# Shaping a minibinder against a bacterial DUF4188 protein

Our target was a bacterial protein containing a DUF4188 domain. Its binding site combined an exposed strand edge with a largely hydrophobic surface of helices and loops. Every structure and binding outcome here was computed, and none was measured.

Target sequence: MVVTQARMSAEIDGDFVVFLIGVQVNRLWKIWKWAPVFAAMPRMLDELGKHPELGLLHARGHFGLNSALMVQYWRSFEQLQAYATSQSQAHLPAWKNFNKAIGSNGDVGIWHETYLVRAGEYETVYNNMPAYGLGIAGRLRPASGRRRTAKGRLNRGDGGDQPDL

Starting binder, 64 residues: SLEEIIKKLREEREEMKKYLEENGFEFDGGNISADVNEETLKAWPVFVKYRVISVILEILEALQ

In silico complex, binder last:
Amino acid sequence: MVVTQARMSAEIDGDFVVFLIGVQVNRLWKIWKWAPVFAAMPRMLDELGKHPELGLLHARGHFGLNSALMVQYWRSFEQLQAYATSQSQAHLPAWKNFNKAIGSNGDVGIWHETYLVRAGEYETVYNNMPAYGLGIAGRLRPASGRRRTAKGRLNRGDGGDQPDL
Amino acid sequence: SLEEIIKKLREEREEMKKYLEENGFEFDGGNISADVNEETLKAWPVFVKYRVISVILEILEALQ
């Protein structure tokens, strides 16, 4: 892992979407309930990686013994929604297995949060980090000049009067 | 014996962990993380197996 020994800030052109999706295994010993869910995740993500026009910019997974969280960056809500709709079709085996596993019996919980981010209405800082998060989905720049403060990284609606330092 | 089975499963899990670390998975205590890319997706079946064995070991070690 190559660490950038500096304070960096990520930026991305235009609006984007942050999508958090998670799974909680409520009956850990029932392996047959949750293992298929985890096995189905990479198939969907591999398809998205091979077809960037579908809108997935970057994803990272975080896994505990009984839980998982996937952080996803999307170009637009419309692309995220179109993909989710296409995966809900009954003839897609991976999606059917996923829905069956989460059923109504409480053995596997699932949640998600969707955040629509308008251009300029975000700020990020990565200190002594490798390329990470939005820095992979977009691009990294030094957190200097006006980007030294959170306010300077936010609220860029002034049309670019401030110098890029 | 139960003890011998646990030892073999621990050895297999350690081999899987080394493979996963070589293929983009990051281990920090009990937490695992990975960027989603070609490398980590290719290794993902081993990651699922690793998680299954970890739960099996949890159960078996509680019986010791």
């Amino acid at each position: 892992m190559v660490v950038t020994q500096a304070r960096m800030s990520a930026e991305i052109d235009g609006d984007f979407v942050v999508f958090l999706i998670g799974v909680q295994v409520n009956r850990l010993w029932k392996i047959w309930k949750w293992a298929p869910v985890f096995a189905a995740m990479p198939r969907m993500l591999d398809e998205l990686g091979k077809h960037p026009e579908l809108g997935l910019l970057h994803a990272r997974g975080h896994f505990g013994l009984n839980s998982a969280l996937m952080v996803q960056y999307w170009r637009s809500f419309e692309q995220l929604q179109a993909y989710a709709t296409s995966q809900s079709q009954a003839h897609l085996p991976a999606w059917k297995n996923f829905n069956k596993a989460i059923g109504s019996n409480g053995d596997v919980g699932i949640w998600h949060e969707t955040y629509l981010v308008r251009a300029g209405e975000y700020e990020t800082v990565y200190n002594n980090m490798p390329a990470y998060g939005l820095g992979i989905a977009g691009r990294l720049r030094p957190a200097s000049g006006r980007r030294r403060t959170a306010k300077g990284r936010l609220n860029r609606g002034d049309g670019g009067d401030q110098p890029d330092l | 014996s139960l003890e011998e089975i646990i030892k073999k499963l621990r050895e297999e899990r350690e081999e899987m962990k080394k493979y996963l670390e070589e293929n983009g998975f990051e281990f920090d205590g009990g937490n695992i993380s990975a960027d989603v890319n070609e490398e980590t997706l290719k290794a993902w079946p081993v990651f699922v197996k690793y998680r299954v064995i970890s739960v099996i070991l949890e159960i078996l070690e509680a019986l010791q």

At the outset, the binder's second strand paired with the target's strand edge through backbone hydrogen bonds, while its second helix lay across the hydrophobic surface. Each trial made swaps in the binder and was compared with the incumbent, the best design so far.

## 1. Positions 32, 33 and 44

We began with isoleucine 32 to leucine, serine 33 to histidine and tryptophan 44 to asparagine. Together they were expected to reduce affinity. Trp44 had touched the target's Pro42 and Phe63 and hydrogen-bonded to the Phe38 backbone; asparagine kept only Pro42. Losing that large ring plausibly outweighed Leu32's added contact with target Phe63, though position 33 also traded its hydrogen bond from target Arg60 to His62.

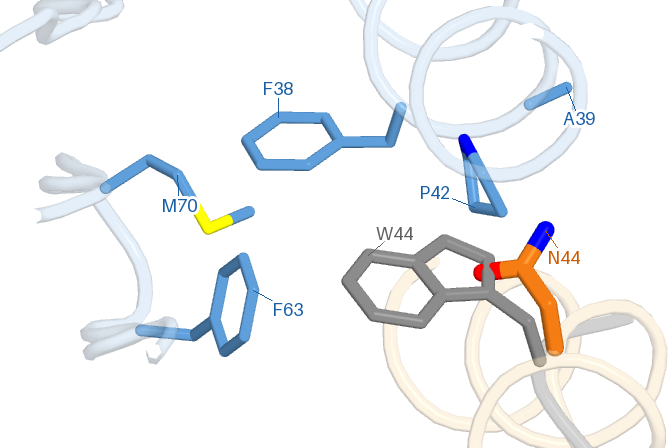
Tryptophan 44 to asparagine near Phe38, Pro42 and Phe63, with the old side chain gray, the new one orange and target residues blue. The close-ups each come from a single predicted structure, whose polar contacts are dashed; the discussion ignores those that don't recur across predictions.

## 2. Positions 41, 48 and 51

Leucine 41 to methionine, valine 48 to isoleucine and arginine 51 to serine left expected affinity about unchanged. The first two swaps preserved most of their hydrophobic contacts. Serine gave up arginine's hydrogen bonds to the target's Gly64 and Leu65 backbone and only grazed Trp34, suggesting those bonds were dispensable.

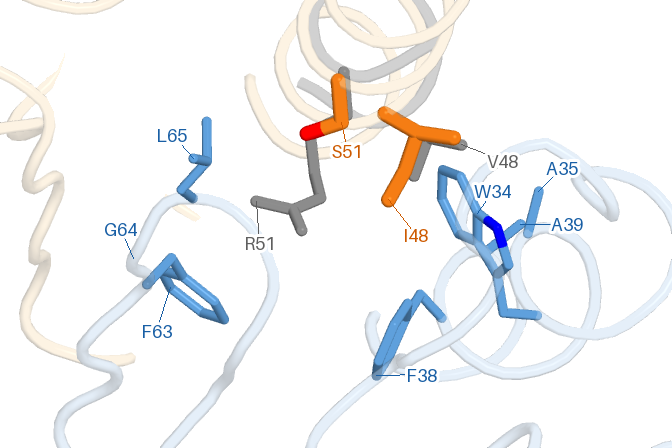
Arginine 51 to serine and valine 48 to isoleucine, near target Trp34, Phe38 and Gly64.

## 3. Positions 32, 35 and 44

Next came isoleucine 32 to threonine, aspartate 35 to glutamate and tryptophan 44 to methionine, which were expected to lower affinity. Glutamate kept the negative charge but lost the salt bridge to target Arg60. Methionine, like asparagine before it, retained only target Pro42. Either loss could have been responsible.

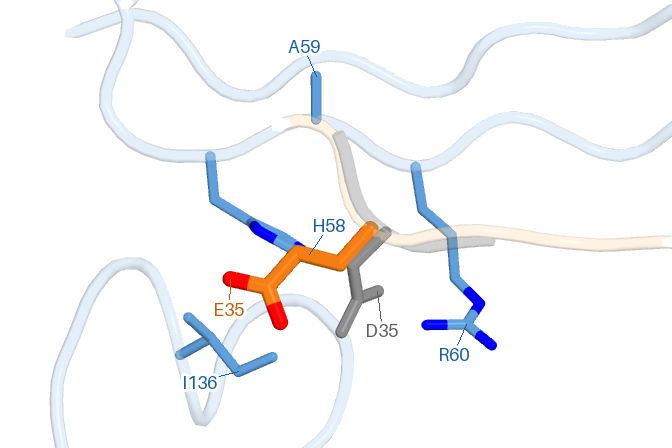
Aspartate 35 to glutamate, beside target His58 and Arg60.

## 4. Positions 34 and 35

Alanine 34 to glycine with aspartate 35 to leucine was expected to reduce affinity sharply. Target Arg60 lost both its salt bridge to Asp35 and its hydrogen bond from binder Ser33. Glycine still paired with target Gly61, but its flexibility may have loosened the strand.

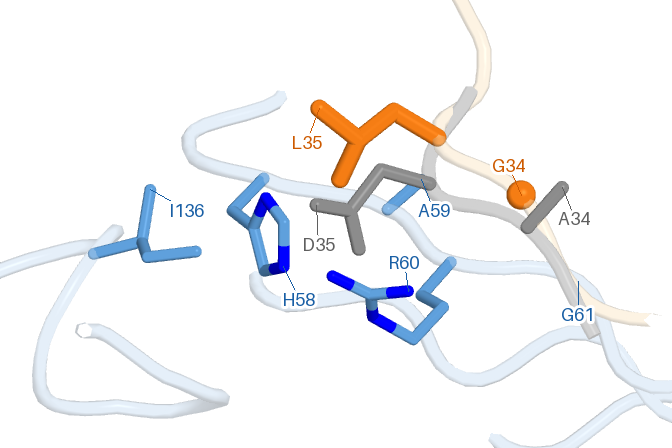
Aspartate 35 to leucine and alanine 34 to glycine, along target His58 to Gly61.

## 5. Positions 32 and 58

Isoleucine 32 to valine and glutamate 58 to histidine were expected to enhance affinity, and this design became the incumbent. Valine, well suited to strands, kept the backbone bond to target Phe63. Where glutamate had made no steady contact, histidine rested against target Leu65, perhaps extending the helix's grip.

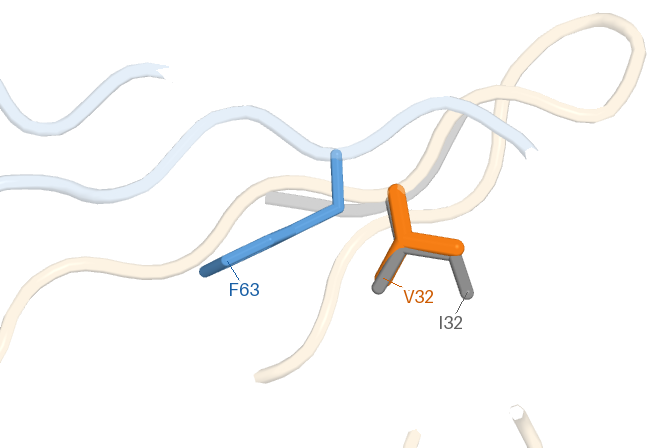
Isoleucine 32 to valine, beside target Phe63.

## 6. Positions 12, 27 and 58

With glutamate 12 to isoleucine, phenylalanine 27 to valine and histidine 58 to arginine, expected affinity held about steady. Positions 12 and 27 stayed clear of the target. Arginine still reached target Leu65, so that contact did not require a ring.

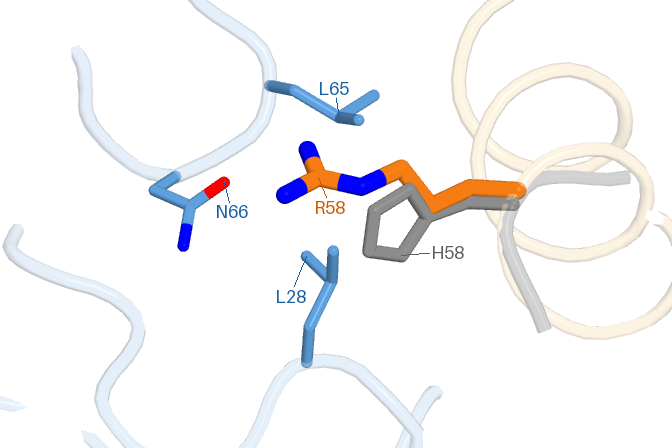
Histidine 58 to arginine, near target Leu28, Leu65 and Asn66.

## 7. Positions 8, 47 and 51

Lysine 8 to glutamate, phenylalanine 47 to leucine and arginine 51 to lysine were expected to enhance affinity, and all three were carried forward. Leu47 kept target Phe63, while Lys51 kept Trp34, Phe38 and the Gly64 hydrogen bond, though not the bond to Leu65. Position 8 made no steady contact. The binder's Trp44 now also reached target Leu45, so the smaller side chains may have let the helix settle better.

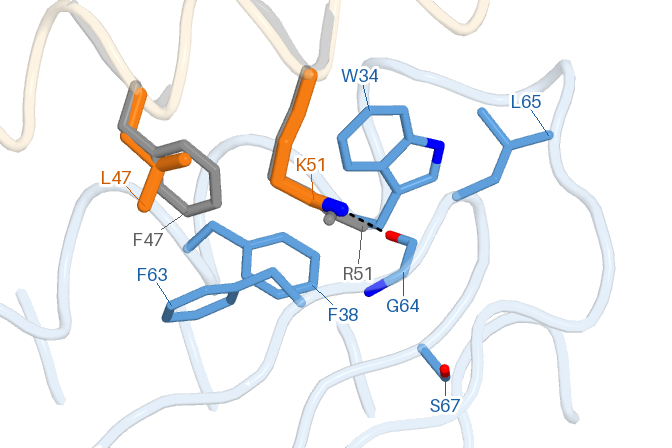
Arginine 51 to lysine and phenylalanine 47 to leucine, near target Trp34, Phe38 and Phe63.

## 8. Positions 7 and 30

Lysine 7 to glutamate and glycine 30 to asparagine made little difference to expected affinity. Position 7 lay off the interface, and Asn30, in a loop, merely brushed the target's Phe63 and Gly64.

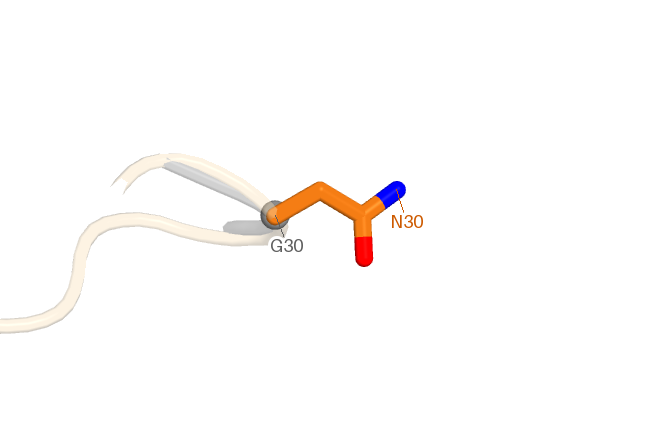
Glycine 30 to asparagine, with no target residue close enough to draw.

## 9. Positions 22, 23 and 51

Glutamate 22 to lysine, asparagine 23 to histidine and lysine 51 to leucine left expected affinity much the same. Only position 51 met the target. Leucine gave up Trp34 and the Gly64 bond but lay against Phe38 and Phe63, apparently an even trade.

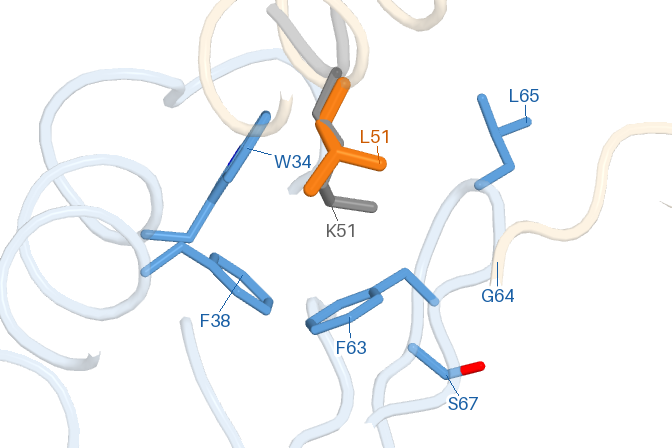
Lysine 51 to leucine, near target Trp34, Phe38 and Phe63.

## 10. Positions 15, 30 and 51

Glutamate 15 to lysine, glycine 30 to asparagine and lysine 51 to leucine were expected to reduce affinity. This time Leu51 touched only target Phe63, and binder Trp44 lost target Leu45. That thinner packing may explain the drop, although an indirect effect of Lys15, outside the interface, remained possible.

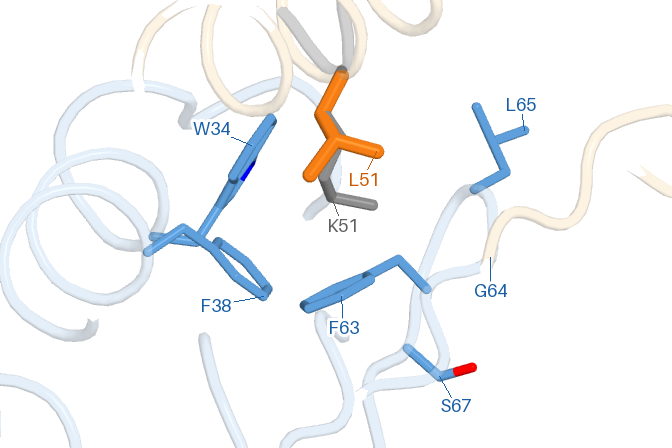
Lysine 51 to leucine, with target Phe38, Phe63 and Gly64.

## 11. Positions 23 and 30

Pairing asparagine 23 to histidine with glycine 30 to asparagine brought no clear change in expected affinity. His23 found no steady partner, and Asn30 only skimmed the target from Phe63 to Leu65.

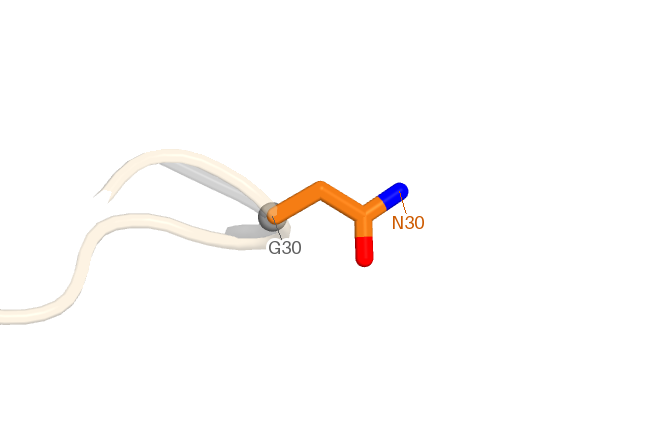
Glycine 30 to asparagine, shown with no target residue in range.

## 12. Positions 26, 51 and 56

For glutamate 26 to isoleucine, lysine 51 to leucine and isoleucine 56 to valine, expected affinity stayed roughly level. Ile26 exchanged a salt bridge with target Arg60 for contact with Met1. Leu51 again met both target phenylalanines, while the shorter Val56 drew back from target Ile31. This salt bridge, then, seemed replaceable.

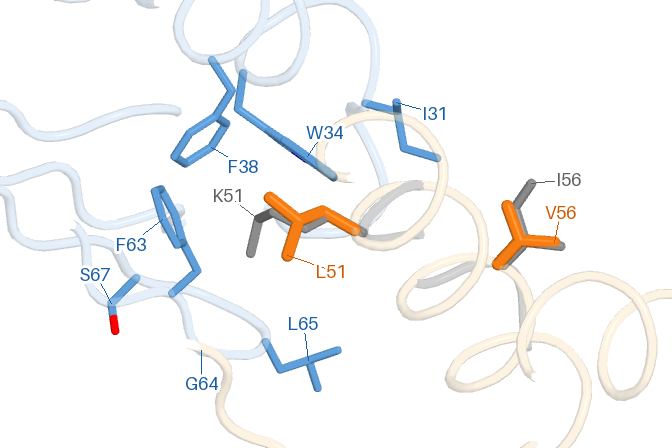
Lysine 51 to leucine and isoleucine 56 to valine, near target Ile31, Phe38 and Phe63.

## 13. Positions 41 and 54

Leucine 41 to tyrosine and serine 54 to aspartate were expected to weaken affinity. Tyrosine lost target Leu45, which both leucine and methionine had reached, and binder Lys51 lost target Trp34. The rigid ring may have fitted poorly, though Asp54 also put a charge near hydrophobic target Leu65.

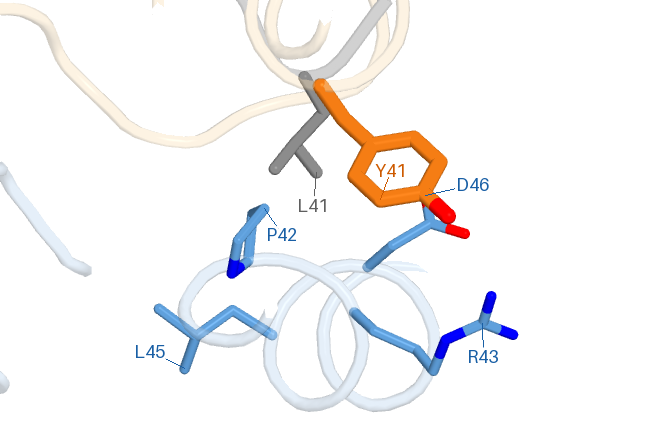
Leucine 41 to tyrosine, near target Pro42, Leu45 and Asp46.

## 14. Positions 32 and 35

Valine 32 to alanine and aspartate 35 to asparagine were expected to preserve affinity. Alanine kept the backbone bond to target Phe63, and asparagine replaced the Arg60 salt bridge with a hydrogen bond. Recall that glutamate and leucine made neither: a short polar side chain seemed to matter more than charge.

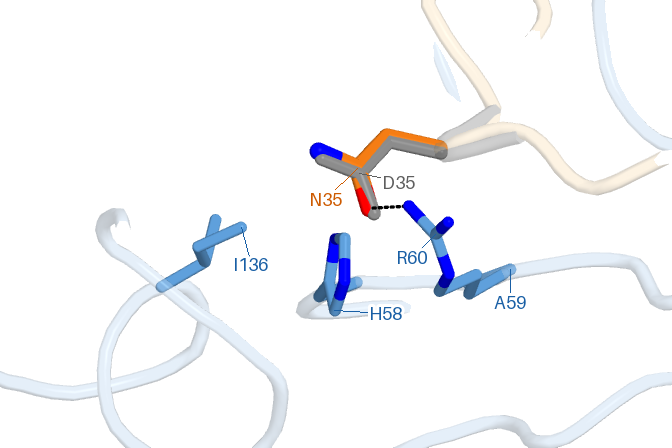
Aspartate 35 to asparagine, beside target His58 and Arg60.

## 15. Positions 26 and 54

A reduction in affinity was expected from glutamate 26 to tyrosine with serine 54 to glycine. Tyrosine lost the bridge to target Arg60 without gaining isoleucine's Met1 contact, and binder Lys51 slipped from target Trp34. Glycine may also have destabilized the helix.

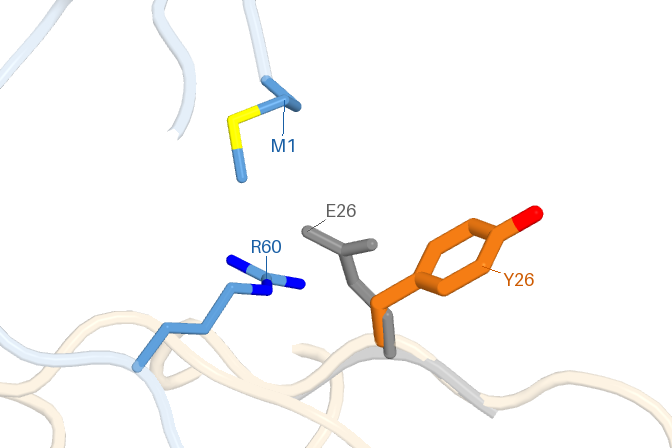
Glutamate 26 to tyrosine, near target Met1 and Arg60.

## 16. Positions 35, 36 and 54

Aspartate 35 to glutamate, valine 36 to isoleucine and serine 54 to glycine were expected to reduce affinity greatly. Glutamate again lost the bridge to target Arg60, although Ile36 kept valine's contacts and added Arg60. The binder's Trp44, Ile56 and His58 each lost a contact, suggesting that the helix had shifted.

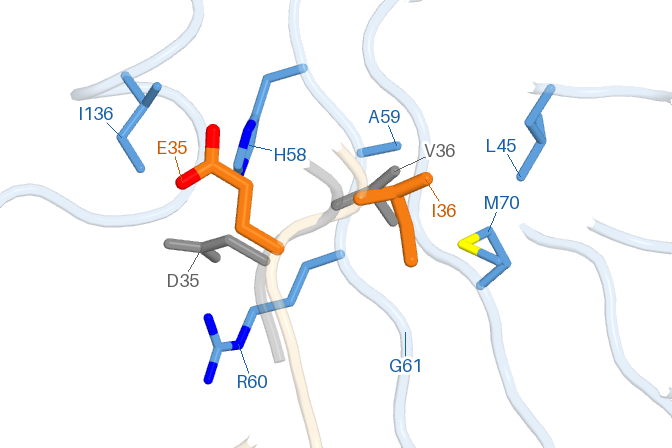
Valine 36 to isoleucine and aspartate 35 to glutamate, near target Leu45, Arg60 and Met70.

## 17. Positions 51, 54 and 56

Lysine 51 to arginine, serine 54 to aspartate and isoleucine 56 to glutamate lowered expected affinity. Arginine regained the bond to target Leu65 but lost Trp34, and Glu56 scarcely reached target Ile31. The two new acids probably suited this greasy surface poorly.

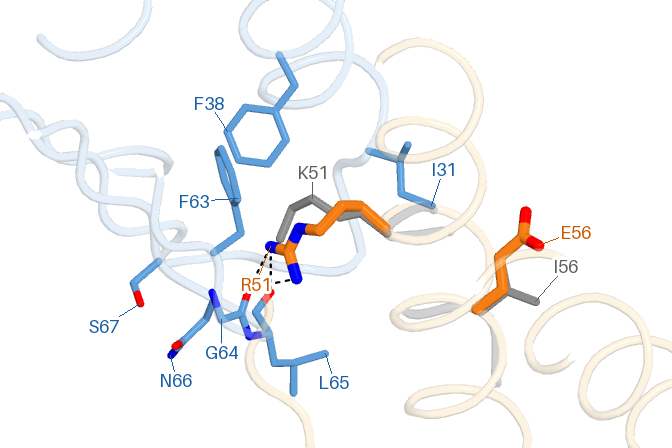
Lysine 51 to arginine and isoleucine 56 to glutamate, near target Ile31, Phe38 and Leu65.

## 18. Positions 33, 34 and 41

Serine 33 to arginine, alanine 34 to leucine and leucine 41 to glutamate were expected to reduce affinity steeply. Glu41 lost the target's Pro42 and Leu45 and sat close to Asp46, where like charges would repel. Arg33 lost the hydrogen bond to target Arg60. Leu34 added contacts with target Gly61 and Phe63, but the blame could not be apportioned.

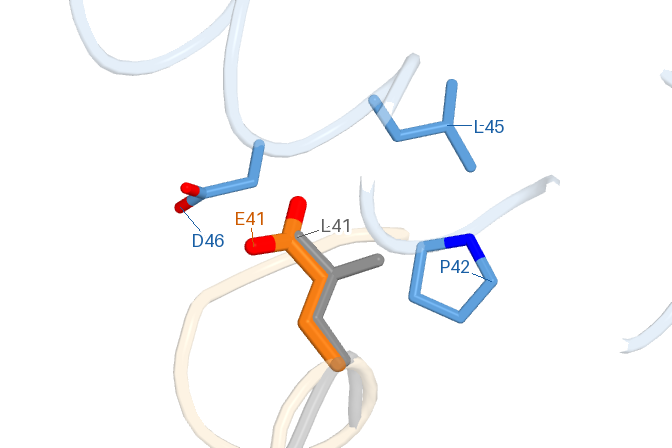
Leucine 41 to glutamate, near target Pro42, Leu45 and Asp46.

## What this target wanted

The best design came from trial 7 and was expected to enhance affinity over the start. It carried Glu8, Val32, Leu47, Lys51 and His58.

Final sequence: SLEEIIKELREEREEMKKYLEENGFEFDGGNVSADVNEETLKAWPVLVKYKVISVILHILEALQ

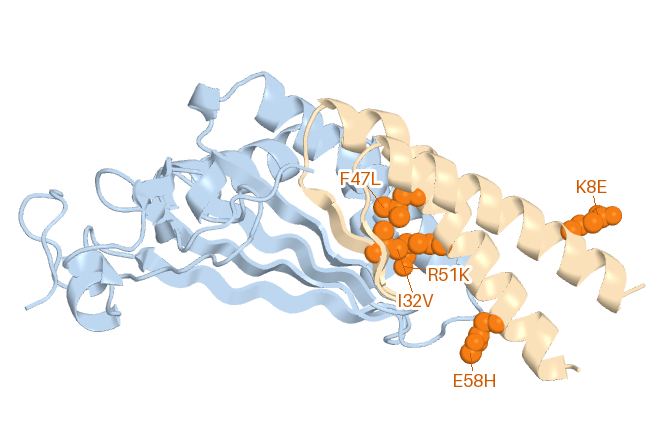
The final complex, with the target pale blue, the binder pale orange and side chains that differ from the start as orange spheres.

The predictions favored backbone pairing from binder positions 32, 34 and 36 to the target's Phe63, Gly61 and Ala59, with short polar side chains at 33 and 35 engaging Arg60. On the helix, they favored leucine or methionine at 41, tryptophan at 44, and aliphatic residues at 47, 48, 52, 55 and 56 over the hydrophobic surface. Position 58 could reach target Leu65 with histidine or arginine, and 51 was fairly permissive.

Although every swap came in combination, the predictions argued against replacing Trp44, lengthening position 35, placing an acid beside target Asp46, or putting glycine or aspartate at binder position 54.